# Minibinder substitutions against a Limnothrix FdxN element excision controlling factor

The target is the FdxN element excision controlling factor protein from an unclassified Limnothrix, or possibly one domain of it.

Target sequence: MEKLATYRQYVKEVLNDFCEFRRNASIRPEARAIAVNPIFDEANDRYAVVIDGWTTKRRDYGLIMHIDIKSSSPEDAKIWVQYNGTEVEIVQQLLDLGVPKEDLVLGYHHPSIRSFTEFALG

Starting minibinder sequence: NNKKYSLLLKYKEQELVPLRSSDDIKELVEIAEKIFKPLVSLGDAGYVTFAIKNKKGEIVMIISYDEKNGSIEEVIEYFEKFLKR

Predicted complex (target, then binder):
């Protein structure tokens, strides 16, 4: 399987697993009223999760996960972790699936910081 | 990875990620200082926690703005004192 196709599979797996876990894992009725929506633009390799609902007093809405895949070819692709507003360890899950650090960009880090890590520059 | 220690960073609400590994804790503290100083310039120093873990996953060092009573100058002094040892 080409690197790009593999990374699409990994990103969708990580985000879908989170959505499924979030929908199923609650002892609180109000948490079940909050929709957890994957929004996958596969044509442009933009992958997001949005929550949508209400607690008793507050609108609970927003983008909580965002990953892009950027590639120049099917064999030269990098995963950009742009945002994670949850306690789930998305970066670690991608590492555990076998994505090497040189193909993972921590997009929420300023570019000048990235040169001090083993993760990709961009 | 056969290194004794890993340097990890928590930036704002993002997950704690492993940045670098080394057999020498001083090398990791040097890297943490090199990351921290630009974050001061960006106004983000208050949003970082550095952790160093051993091979067992146990935290053997934490450097955090909040743990040091909220003073950037105190965090810089900590780096300087540790690296002079």
């Amino acid at each position: 399987m080409e690197k790009l196709a593999t990374y699409r599979q990994y990103v969708k797996e990580v985000l879908n697993d989170f959505c499924e876990f979030r929908r199923n894992a609650s002892i609180r009725p109000e948490a079940r009223a909050i929709a957890v929506n994957p929004i996958f633009d596969e044509a442009n390799d933009r992958y997001a999760v949005v929550i949508d609902g209400w607690t008793t007093k507050r609108r609970d809405y927003g983008l909580i996960m965002h990953i892009d895949i950027k590639s120049s070819s099917p064999e030269d692709a990098k995963i950009w972790v742009q945002y994670n507003g949850t306690e789930v360890e998305i970066v670690q899950q991608l590492l555990d699936l076998g994505v090497p650090k040189e193909d993972l960009v921590l997009g929420y880090h300023h570019p000048s910081i990235r040169s001090f890590t083993e993760f990709a520059l961009g | 990875n056969n290194k004794k220690y890993s340097l990890l960073l928590k930036y704002k609400e993002q997950e704690l990620v492993p940045l670098r590994s080394s057999d020498d804790i001083k090398e990791l503290v040097e890297i943490a200082e090199k990351i921290f100083k630009p974050l001061v310039s960006l106004g983000d120093a208050g949003y970082v926690t550095f952790a160093i873990k051993n091979k067992k996953g146990e935290i053997v060092m934490i450097i955090s703005y909040d743990e040091k009573n909220g003073s950037i100058e105190e965090v810089i002094e900590y780096f300087e004192k540790f690296l002079k040892r």

All structures and binding outcomes described here are the predictions of a computational model, and none is measured.

## The binder's loop and flanking strands

The first mutant, Q14N, is predicted to destabilize the complex and is set aside. Gln14, in a binder loop, hydrogen-bonds to the backbone of target Asn84 and packs against that residue and Tyr108. Asparagine keeps the amide but is a methylene shorter, which may matter in this background, although the mutant's pose is too uncertain to tell.

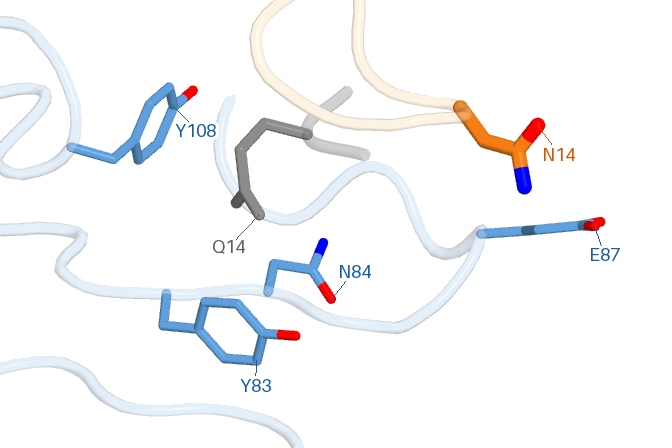
Q14N laid onto the earlier pose near target Tyr83, Asn84 and Tyr108, with the old side chain gray, the new one orange and target residues blue. In every panel, a dashed line is a polar contact in that particular model; the text goes by what most predictions agree on, which may be fewer bonds.

Y11F with E15A is more likely to bind, by the model, and becomes the working design. On the binder's first strand, Tyr11 meets target His109, whereas the more hydrophobic Phe11 also reaches Tyr108. In the loop, Ala15 gives up the glutamate's hydrogen bonds to the backbone of target Ile90 through Gln92. Binder Val17 gains target Phe119, and binder Ser21 forms a backbone hydrogen bond to Glu118. Neither substitution can be credited alone.

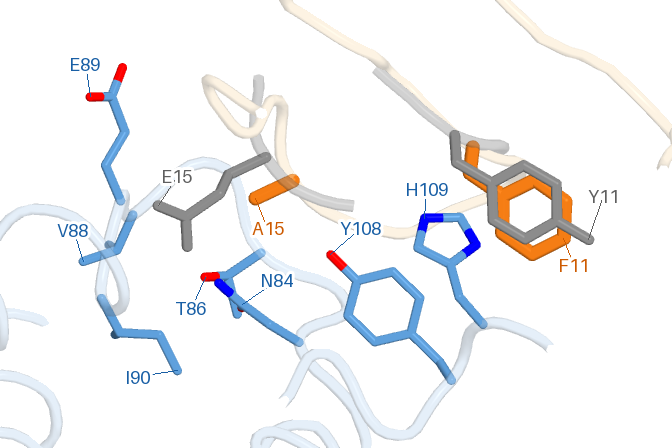
E15A and Y11F with target Asn84, Glu89, Ile90, Tyr108 and His109.

R20L is predicted to destabilize the complex severely and is discarded. On the binder's second strand, Arg20 hydrogen-bonds to the backbone of target Phe116 and lies against Glu118. The mutant cannot be placed reliably, but a branched, wholly nonpolar side chain may suit this acidic neighborhood poorly.

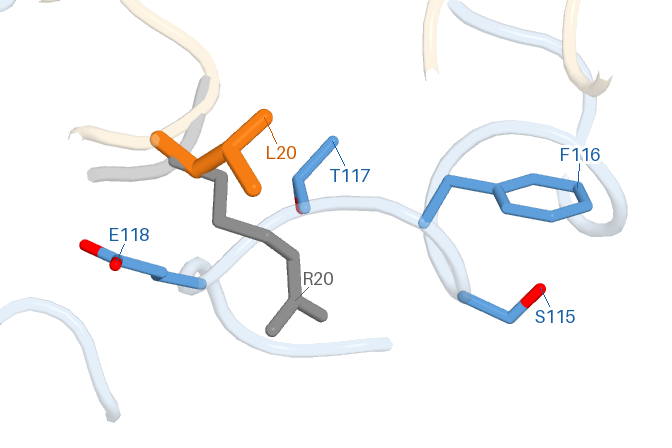
R20L beside target Phe116, Thr117 and Glu118.

Combining Q14M and A15M makes binding far less likely, by the model, so neither is kept. Methionine lacks the amide with which Gln14 bonds to the target's Asn84 backbone, and it adds bulk where Ala15 only grazes the target. With no dependable pose, both explanations remain tentative.

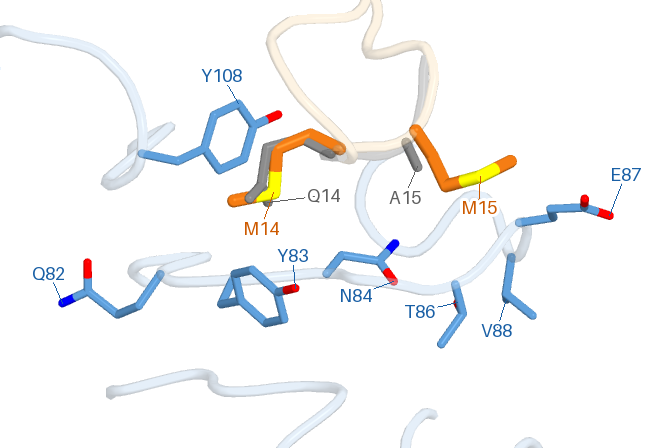
Q14M and A15M near target Tyr83, Asn84, Thr86 and Tyr108.

## The first helix and the strands

P38T is predicted to stabilize the complex greatly and joins the working design. Pro38, in the binder's first helix, hardly reaches target Ser112. Thr38 instead rests on target Ile113 and Phe116, and binder Leu42 also gains Ile113. Threonine probably helps both by covering this hydrophobic patch and by restoring the helical backbone NH that proline lacks.

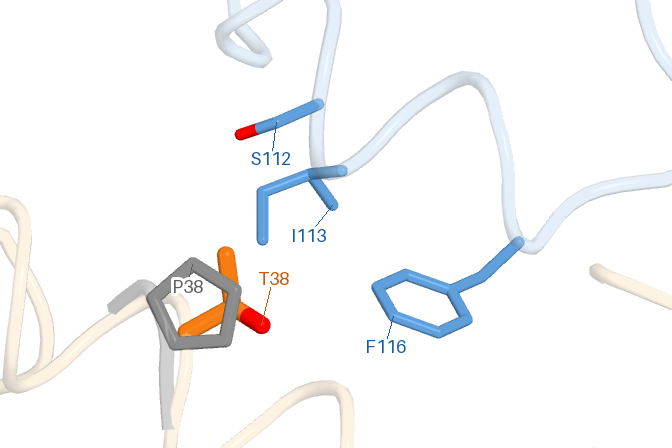
P38T facing target Ser112, Ile113 and Phe116.

The mutant carrying L9E and R20Y is more likely to bind, by the model, and both substitutions are carried forward. On the first strand, Leu9 only brushes target His109, while the Glu9 carboxylate hydrogen-bonds to it. Tyr20 loses arginine's bond to the target's Phe116 backbone but lays its ring across Thr117 and Glu118. Binder Leu16 also picks up target Glu89. The benefit could come from either site.

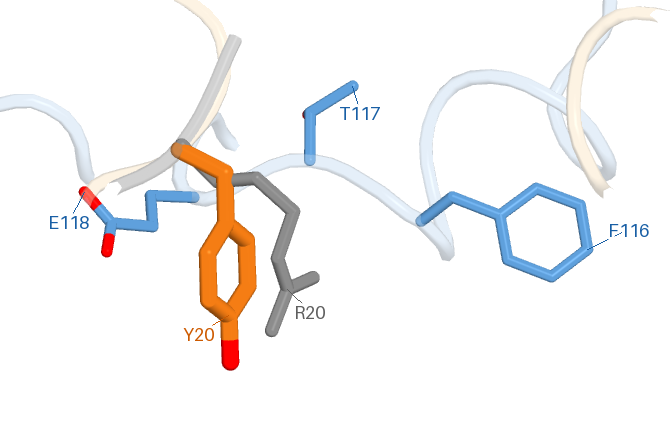
R20Y with target Phe116, Thr117 and Glu118.

Together, E13D and I35M are predicted to destabilize the complex, and the working design stands. In the loop, Asp13 preserves the glutamate's hydrogen bond and packing with target Tyr83. In the helix, Ile35 touches both Ile113 and Phe116 of the target, but Met35 touches only Phe116. Thinner coverage of the patch is a plausible cause, though it is not isolated.

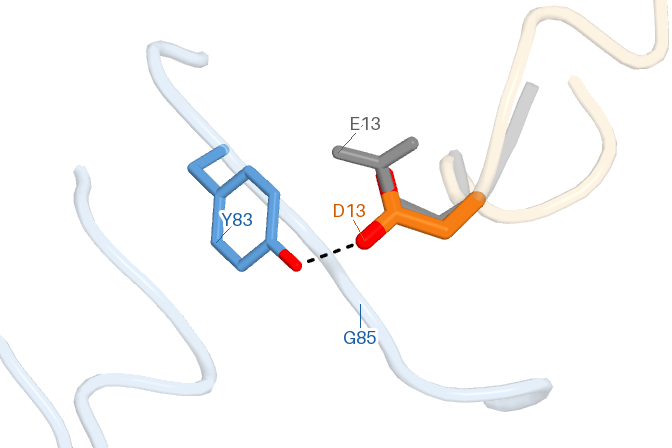
E13D beside target Tyr83 and Gly85.

## Contacts around target Asn84 and Glu118

A15E with L19M leaves the modelled likelihood of binding about the same and is not adopted. Glu15 trades alanine's backbone pairing with target Asn84 for hydrogen bonds to that residue and the Ile90 and Val91 backbone. On the second strand, Met19 exchanges leucine's contact with target Phe119 for Leu106, keeping Thr117 and the backbone bond to Glu118. Extra hydrogen bonds need not pay, perhaps because polar groups must shed water to form them.

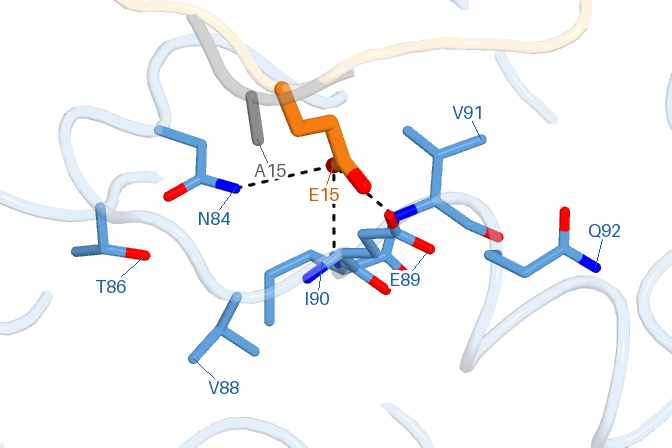
A15E among target Asn84, Glu89, Ile90 and Val91.

By the model, L19E plus Y20K is far less likely to bind, and the mutant is dropped. Glu19 keeps the backbone bond to target Glu118 and adds a hydrogen bond to His109, but loses Phe119, putting a charge where leucine offered a nonpolar surface. Lys20 retains Glu118 but not Thr117. Binder Phe11 also leaves target Tyr108 and His109, suggesting a wider disturbance.

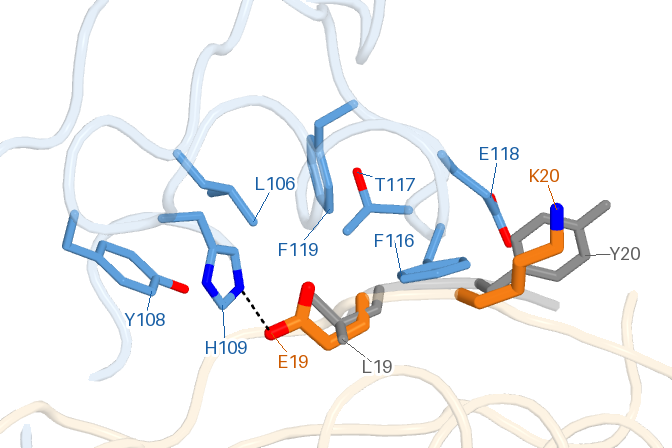
L19E and Y20K with target His109, Thr117, Glu118 and Phe119.

Predicted destabilization follows Q14D with S21R, so neither is retained. Asp14, whose side chain cannot donate a hydrogen bond, loses glutamine's bond to the target's Asn84 backbone and its packing on Tyr83 and Tyr108. Binder Ala15 shifts its backbone pairing from target Asn84 to Thr86. Arg21 forms a salt bridge with target Glu118 but approaches the like charge of Lys101, which may offset the attraction.

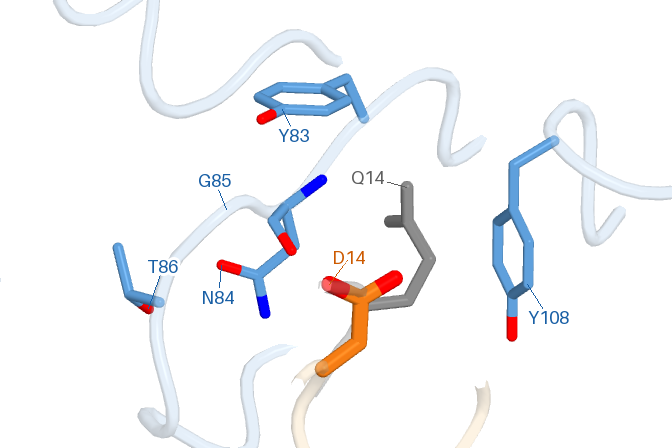
Q14D near target Tyr83, Asn84, Thr86 and Tyr108.

Y20K alone has essentially no predicted effect on the stability of the complex, and tyrosine stays. Lys20 again keeps target Glu118 while losing Thr117, and binder Leu16 leaves target Glu89. Lysine's long, positively charged side chain seems an adequate substitute beside a glutamate. This points to L19E as the main liability in the earlier pair.

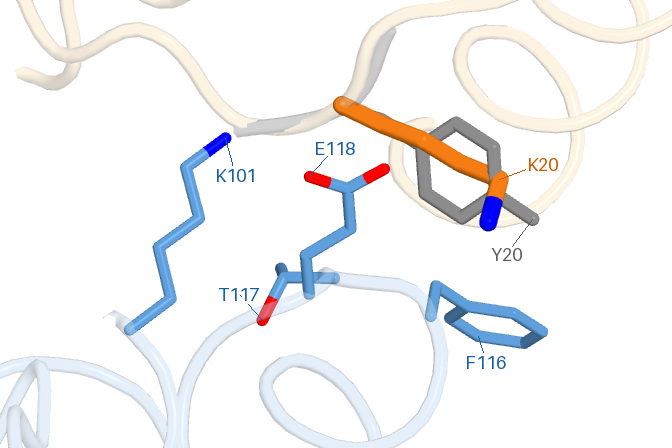
Y20K with target Lys101, Thr117 and Glu118.

With Y20R and I35V, binding is less likely, by the model, and the working design is unchanged. Arg20 recovers the bond to the target's Phe116 backbone at the expense of Thr117. Val35 still meets target Ile113 and Phe116, though with less nonpolar surface than isoleucine. The contacts do not settle which substitution is responsible.

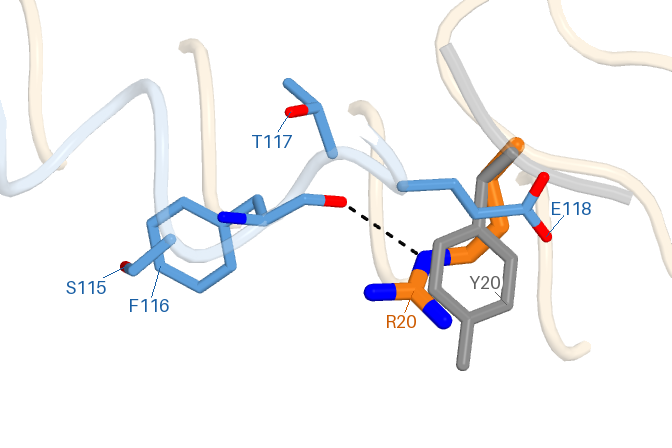
Y20R beside target Phe116, Thr117 and Glu118.

Q14N paired with P18E is predicted to stabilize the complex, and this mutant becomes the working design. Asn14 keeps the bond to the target's Asn84 backbone and the contact with Tyr108, but releases Tyr83. Binder Ala15 gains target Glu87. Glu18, like the proline before it, makes only glancing contact; it might favor the strand conformation or attract nearby target Lys101. Since Q14N alone fares worse in the starting design, its effect appears to depend on context.

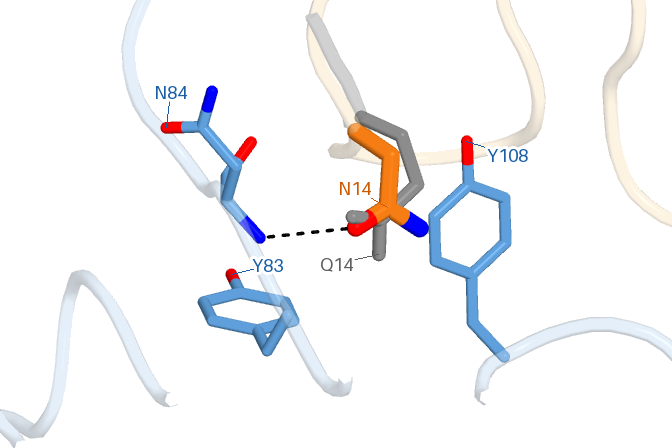
Q14N with target Tyr83, Asn84 and Tyr108.

The double mutant E13A and N14R is much less likely to bind, by the model, and is set aside. Ala13 has no carboxylate to bond with target Tyr83, and Arg14 loses both the Asn84 backbone bond and Tyr108. A new salt bridge between binder Lys10 and target Glu87 apparently cannot make up for these loop anchors.

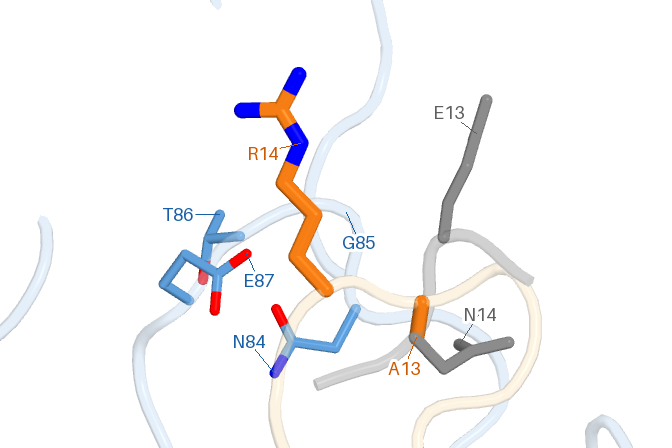
N14R and E13A near target Asn84, Thr86 and Glu87, with the old binder laid onto the new pose.

## The nonpolar surfaces at target Ile113 and Val91

K34M with L39Y is predicted to destabilize the complex strongly and is not kept. In the helix, Met34 rests on target Phe116 as lysine does, while Tyr39 retains leucine's contact with Ile113 and adds a hydrogen bond to His109. However, binder Phe11 loses His109, and binder Leu19 loses its backbone bond to target Glu118. The larger ring may displace these neighbors, although a role for Met34 cannot be excluded.

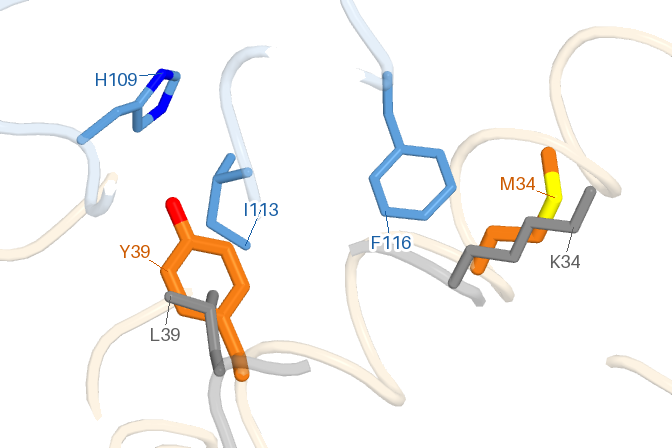
L39Y and K34M against target His109, Ile113 and Phe116.

T38A lowers the modelled likelihood of binding, so threonine remains. Thr38 packs against target Ile113, which Ala38 scarcely reaches. Because alanine suits helices well, the result suggests that threonine contributes through its side chain as well as by replacing proline.

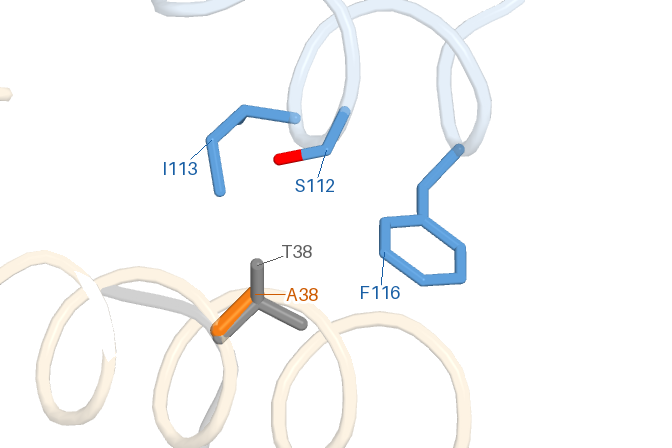
T38A facing target Ser112, Ile113 and Phe116.

A large predicted destabilization accompanies V17W with T38M, and the mutant is discarded. Val17, on the second strand, sits against target Val91, Leu106 and Phe119. Trp17 loses Leu106 and spreads toward Glu89, Gln92 and Leu95, as though too large for the site. Met38 extends beyond target Ile113 to Ser112 and Phe116. Broader contact brings no benefit here, though either side chain could be at fault.

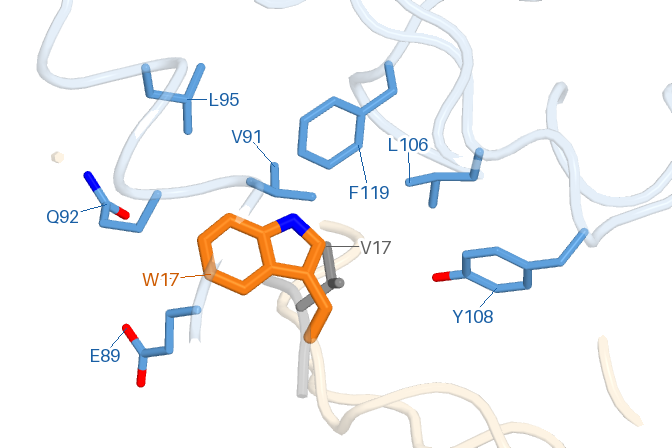
V17W among target Val91, Gln92, Leu95, Leu106 and Phe119.

## The assembled interface

The best design overall carries L9E, Y11F, Q14N, E15A, P18E, R20Y and P38T. It has a confidently modelled interface and is far more likely to bind, by the model, than the starting design.

Final sequence: NNKKYSLLEKFKENALVELYSSDDIKELVEIAEKIFKTLVSLGDAGYVTFAIKNKKGEIVMIISYDEKNGSIEEVIEYFEKFLKR

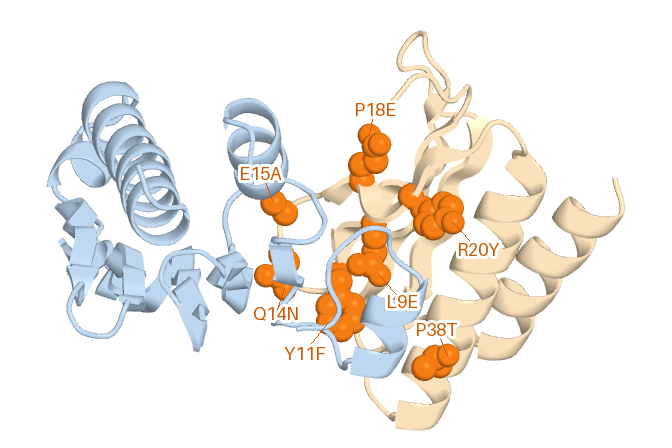
The final complex, with the target pale blue, the binder pale orange and side chains that differ from the start shown as orange spheres.

## What the target asks of a binder

At target Ile113 and Phe116, the predictions favor a helix with moderately sized side chains: Ile35, Leu39, Leu42 and, most clearly, Thr38 rather than proline or alanine. At target Val91, Leu106, Thr117 and Phe119, they favor a strand bearing aliphatic Val17 and Leu19, with its backbone bonded to Glu118. Binder position 20 accepts tyrosine or lysine beside that glutamate.

The remaining anchors are polar or aromatic. The favored designs place Glu9 and Phe11 at target His109 and Tyr108, Glu13 at Tyr83, and an amide at position 14 against the Asn84 backbone. Alanine suffices at position 15.

The predictions argue against leucine at binder position 20, a negative charge at 19, and removing the loop's hydrogen bonds to target Tyr83 and Asn84. Large aromatics at 17 or 39 also look unpromising, although they appear only in paired substitutions.